Client: An arginine stands out at this site, a positive charge beside a largely hydrophobic patch of helices. The target is a histidine kinase from Thalassovita mediterranea, possibly just one domain.

Target sequence: MIVCHEAAKRLQLARWTEEVGVQAVETPEFEQAVSTVLRAPTDWHALVVHLDDGLDRKIVLETLRALRVSCPQLTIVLMCVQQPHNVFGLEQLSLCDVKLKLPVSRRAFQNAVTQCRVNNRFHRAEQGFVEA

My starting 74-residue minibinder: SKKEIRHERLKIMLGIVKLLAGVFQSGLSKEEKEEISEEAVEYAEELEKSKNREELEKVKRKLQRLFRRFDRLQ

Computed backbone of the complex, before any changes:
Amino acid sequence: MIVCHEAAKRLQLARWTEEVGVQAVETPEFEQAVSTVLRAPTDWHALVVHLDDGLDRKIVLETLRALRVSCPQLTIVLMCVQQPHNVFGLEQLSLCDVKLKLPVSRRAFQNAVTQCRVNNRFHRAEQGFVEA
Amino acid sequence: SKKEIRHERLKIMLGIVKLLAGVFQSGLSKEEKEEISEEAVEYAEELEKSKNREELEKVKRKLQRLFRRFDRLQ
């Protein structure tokens, strides 16, 4: 599931997703994406959020932190403008599995789509012993 | 305004996800957790379809009642 407000960028991200063999479903609306993934959180490869809206930033980030608590099985990729470098490691697990700097390259985005599920495995391992 | 309605939708969605987080961390039974969680997901779907302030207020009131039910069970 890809959340991106700008249509041209949303379509570009969808194309890059499909190039690595992952089916793309996209929406301009964050609420729509959250509702959809909550119905079946394990059915989605990842929730991908292109965070380009300054006024809604705080609420979106708070929502993602709460999702990490309620849905540890949901893989999350976040893309932000106020990010000094890409984070492909486990440094941001309380928020997301991969955090990317905007503007994003094709290579960086496709690496994130590939790596995010591996990182989520470590996230779930930390939480799954408590859940199980 | 449209901007205010969009902001309110986001705030209500945050409330729904915070409830789900609280339920997940609670000591409630599996059945109680499932019951509350299913209802919260239904309200997220209803919120997605809400177009105006009146419909948003209906979802917000339903969420508030669900929060009170969760609090009573703890």

How do they meet?

Consultant: The structures are computed, and every verdict on binding is a prediction drawn from a modelled interface, not a measurement. The binder's first helix lays L10, M13, L14, V17, L20 and F24 across the patch. Its second helix pairs E45 with that arginine, the target's R39.

Client: What happens with binder mutations L20->P and F24->T?

Consultant: A large predicted loss against the start, our incumbent. Position 20 leaves target L38, while T24 keeps target V69 but gives up S70 and P72. Proline probably also strains the helix.

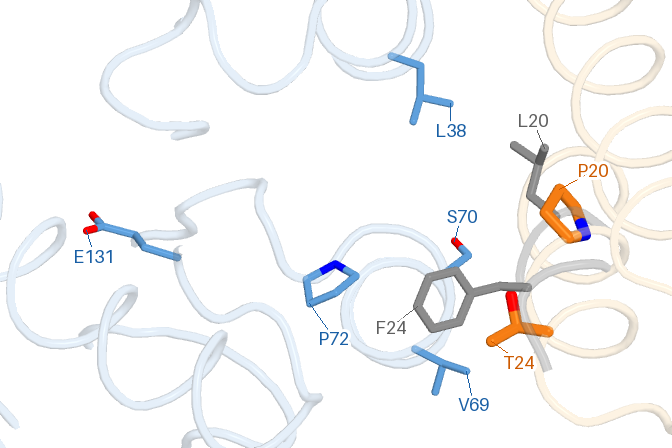
L20->P and F24->T near target L38, V69, S70 and P72, with old side chains gray, new ones orange and target residues blue. Throughout, dashed lines are the polar contacts of just the one model drawn; some don't hold up in repeat predictions, and the text doesn't count them.

Client: And K3->L, M13->Y and L20->M?

Consultant: The predicted loss is large. M13 normally rests against target E31 and V34, and L20 against L38, but this variant has no reliable placement to show which mutation matters.

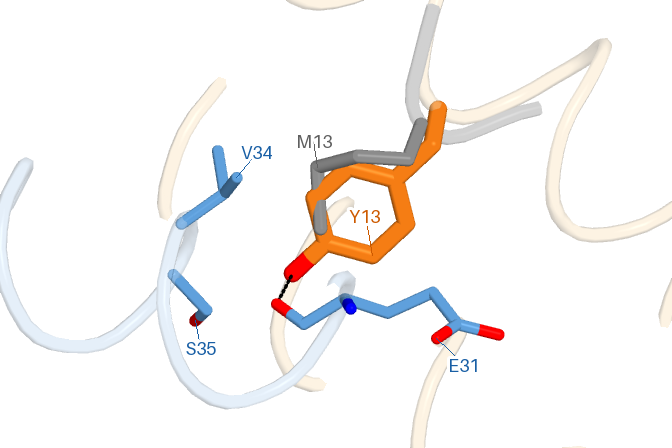
M13->Y beside target E31, V34 and S35.

Client: What about R9->H, K18->Q and L20->Y?

Consultant: Predicted binding suffers a large loss. H9 trades a salt bridge with target E31 for a hydrogen bond, and position 18 stays marginal. Y20 still reaches target L38 and adds S70, though its bulk may fit poorly.

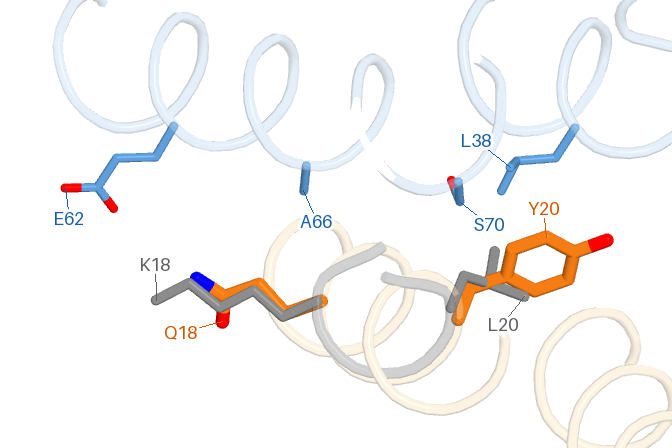
L20->Y and K18->Q with target L38, E62, A66 and S70.

Client: How do F24->R and E42->D fare?

Consultant: They bring a predicted gain, making this the incumbent. R24 keeps phenylalanine's packing on target S70 and P72 and adds hydrogen bonds to the backbone of V69 and Q127. A long chain with a polar tip plausibly suits this edge. D42 has no steady contact here, but its contribution cannot be separated.

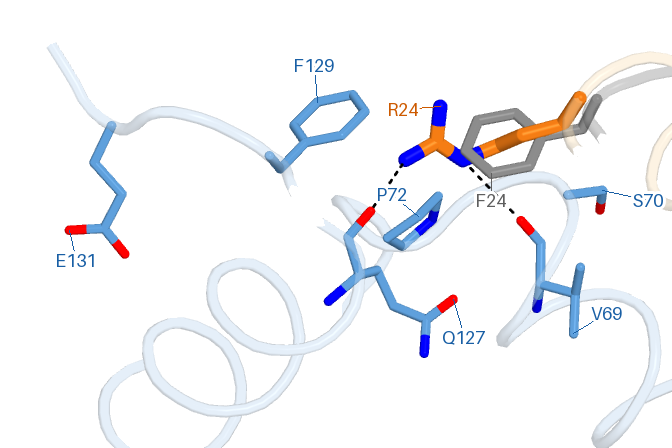
F24->R among target V69, S70, P72 and Q127.

Client: On that background, R6->T and V17->A?

Consultant: A predicted loss. Neither residue at position 6 holds the target. V17 nestles against target T63, A66 and L67, which alanine only grazes, probably leaving a gap.

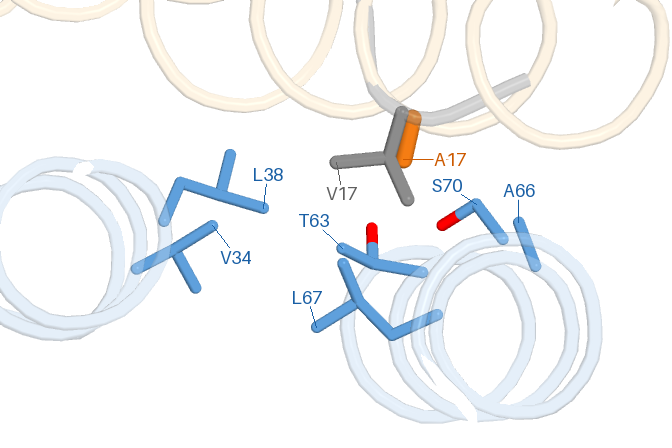
V17->A facing target T63, A66 and L67.

Client: Suppose we combine L20->Y and R24->P?

Consultant: Expect a large loss. Y20 again meets target L38 and S70, but P24 surrenders all of arginine's contacts. Binder Q25 also leaves target V69, consistent with proline disturbing the helix.

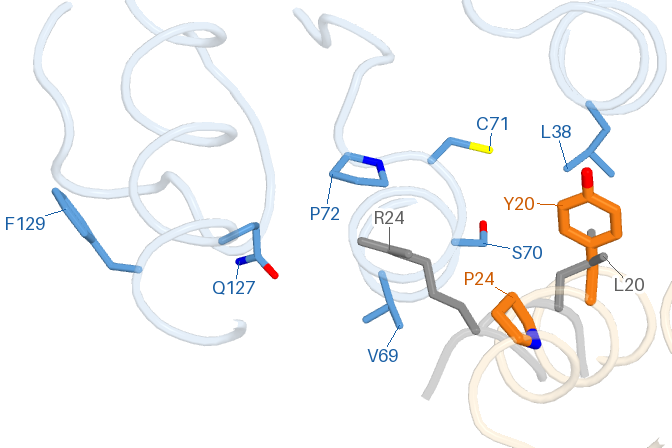
L20->Y and R24->P near target L38, V69, S70 and P72.

Client: What of R6->E, A21->M and E48->K?

Consultant: The prediction is a loss. E6 brings a like charge near target E29, and M21 swaps target S70 for A66. K48 exchanges target Q32 for a hydrogen bond to T36, while binder E45 loses its salt bridge to R39. Either electrostatic change could hurt.

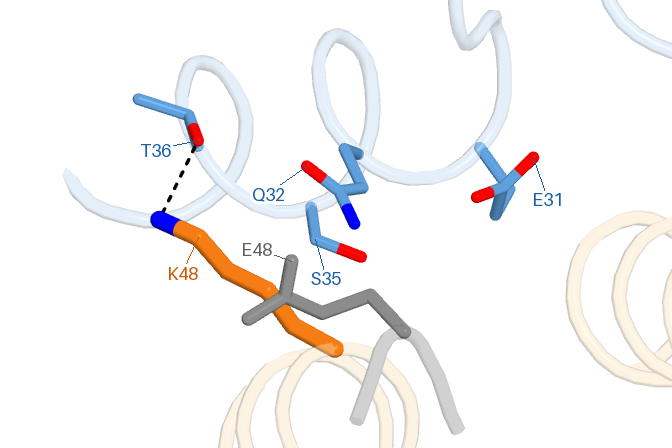
E48->K beside target Q32, S35 and T36.

Client: And M13->R with L20->Y?

Consultant: That is a large predicted loss, with no dependable pose. Methionine's packing on target E31, V34 and S35 may be hard to replace, though the tyrosine could also be responsible.

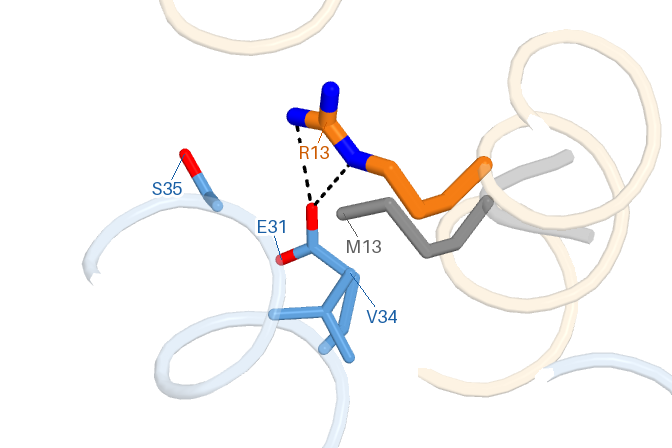
M13->R with target E31, V34 and S35.

Client: How about R6->K and L14->V?

Consultant: A large loss is predicted. L14 spans target I59, E62 and T63, whereas valine reaches only E62, and binder V17 loses T63 too. New salt bridges, from K6 to target E29 and binder K18 to E62, apparently cannot compensate.

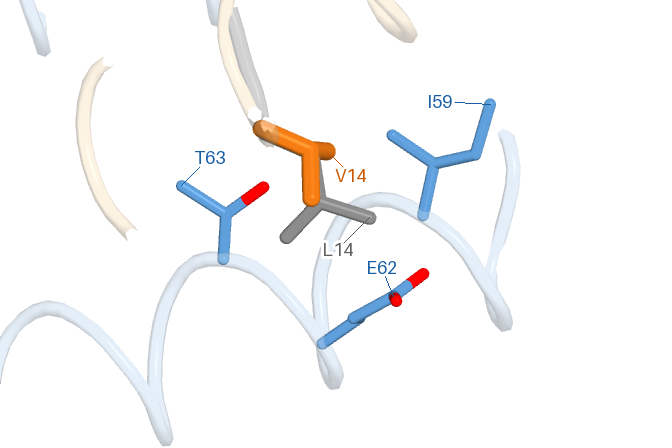
L14->V facing target I59, E62 and T63.

Client: What do H7->F and L14->I do?

Consultant: They give a large predicted loss. F7 trades a hydrogen bond to target D56 for packing on I59. I14 keeps target I59 and E62, but both it and binder V17 lose T63. Branching next to the backbone may be the wrong shape here.

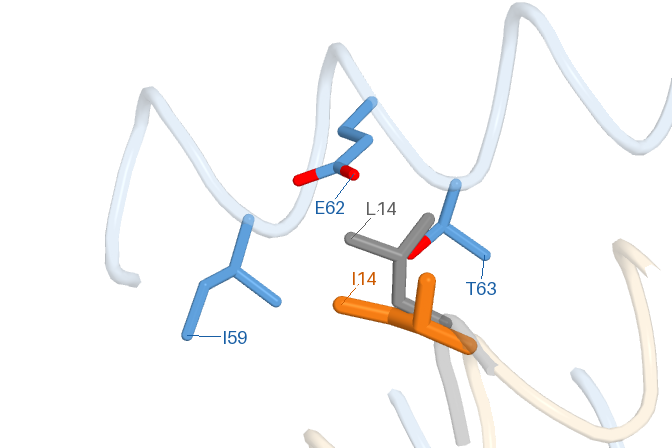
L14->I against target I59, E62 and T63.

Client: And R9->H, V17->F and L20->N?

Consultant: The variant shows a large predicted loss and no trustworthy placement. Phenylalanine might crowd valine's niche by target T63, A66 and L67, and asparagine is a polar partner for L38, but these are guesses.

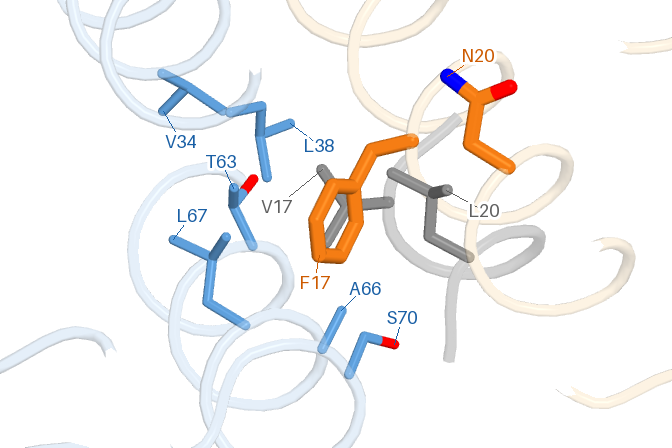
V17->F and L20->N near target L38, T63, A66 and L67.

Client: What about R9->K, L10->Q and E45->A?

Consultant: Predicted binding is essentially unchanged, and the incumbent stays. Salt bridges to target E31 and R39 disappear, as does L10's packing on F30, E31 and I59. New hydrogen bonds may offset that, from Q10 to the backbone of target D56 and from A45's backbone to S35.

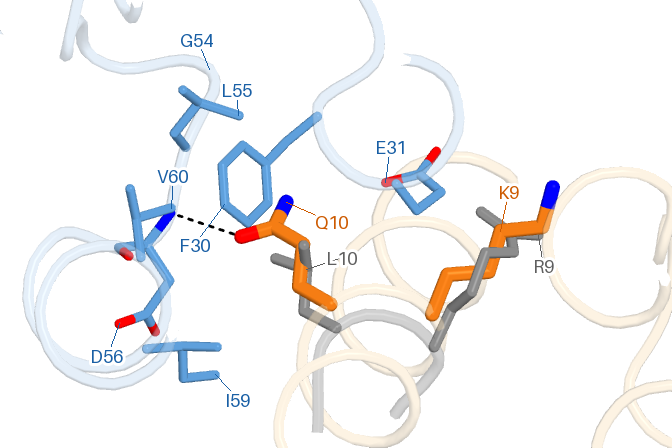
L10->Q and R9->K around target F30, E31, D56 and I59.

Client: Then R9->A, V17->L and E45->Y?

Consultant: Together they produce a large predicted loss. A9 lets go of target E31, and Y45 touches R39 without a salt bridge. L17 keeps target L67 but trades T63 and A66 for L38. Since the previous variant tolerates losing both bridges, leucine's fit is a reasonable suspect.

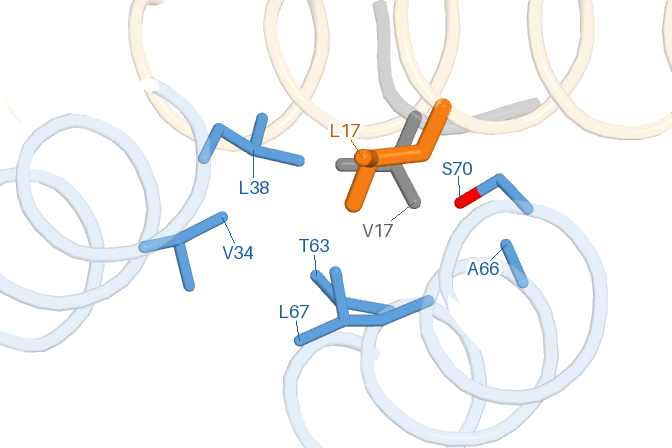
V17->L among target L38, T63, A66 and L67.

Client: How does the combination E48->A, E55->Q and K58->A compare?

Consultant: It earns a predicted gain and becomes the incumbent. A48 keeps target Q32 but drops S35, while positions 55 and 58, on the third helix, stay clear of the target. The contacts do not explain the gain. Removing negative charge near target E31 might help.

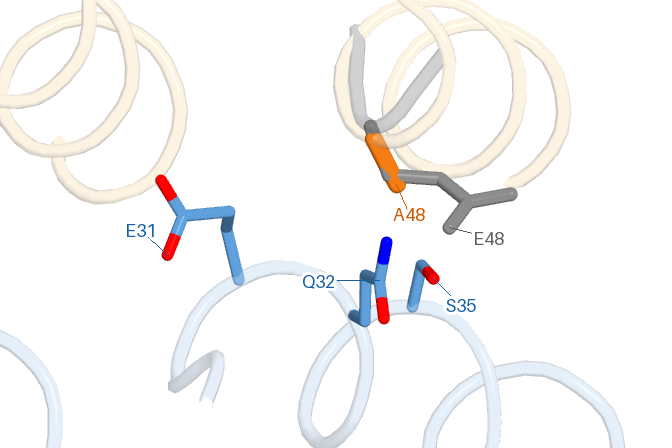
E48->A beside target E31, Q32 and S35.

Client: From there, L14->F, D42->Q and A44->D?

Consultant: The predicted loss is large. F14 keeps target E62 and T63 but misses I59. Q42 forfeits the salt bridge that the incumbent's D42 makes with target R39. D44 adds a hydrogen bond to target S35, yet neighboring binder V41 loses L38 and R39.

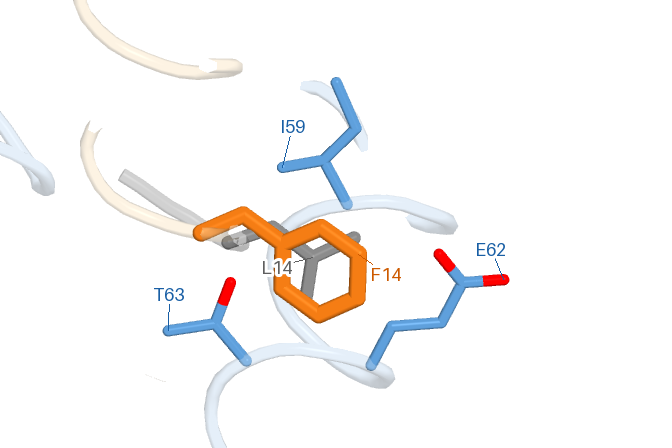
L14->F near target I59, E62 and T63.

Client: And L14->I with R24->L?

Consultant: Here the prediction shows a large loss. Isoleucine again misses target T63, as does binder V17. L24 keeps target S70 but loses P72, so both mutations thin the packing.

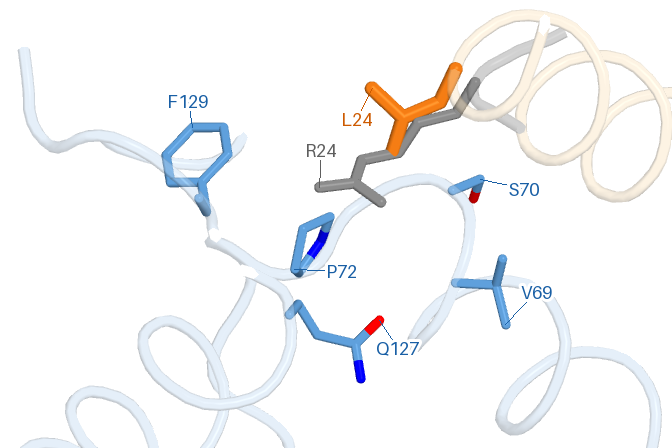
R24->L with target V69, S70 and P72.

Client: Which design comes out best overall?

Consultant: The one carrying F24->R, E42->D, E48->A, E55->Q and K58->A, a large predicted gain over the start with a confidently modelled interface.

Its sequence: SKKEIRHERLKIMLGIVKLLAGVRQSGLSKEEKEEISEEAVDYAEELAKSKNREQLEAVKRKLQRLFRRFDRLQ

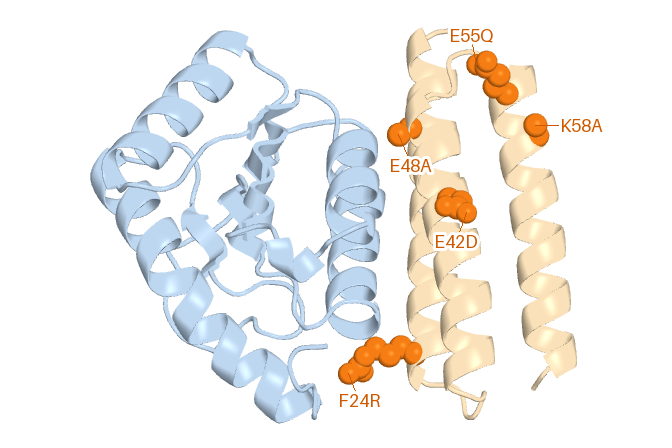
The final complex, target pale blue and binder pale orange, with side chains that differ from the start as orange spheres.

Client: So what does this target want from a binder?

Consultant: The predictions favor closely fitted hydrophobic side chains along the first helix: L14 across target I59, E62 and T63, V17 against T63, A66 and L67, M13 by V34, and L20 on L38. Every variant replacing one of these shows a predicted loss, though always alongside other mutations.

At the edges, they favor arginine at binder position 24, by target S70 and P72. The best design's second helix offers V41 to target L38, acidic D42 and E45 to R39, and a small A48 to Q32. Binder positions 9, 10 and 45 appear more flexible, tolerating one joint replacement.

The models argue against proline in the first helix, resizing or reshaping the central side chains, and perhaps an acid near target E29. Extra salt bridges do not appear to make up for lost central packing.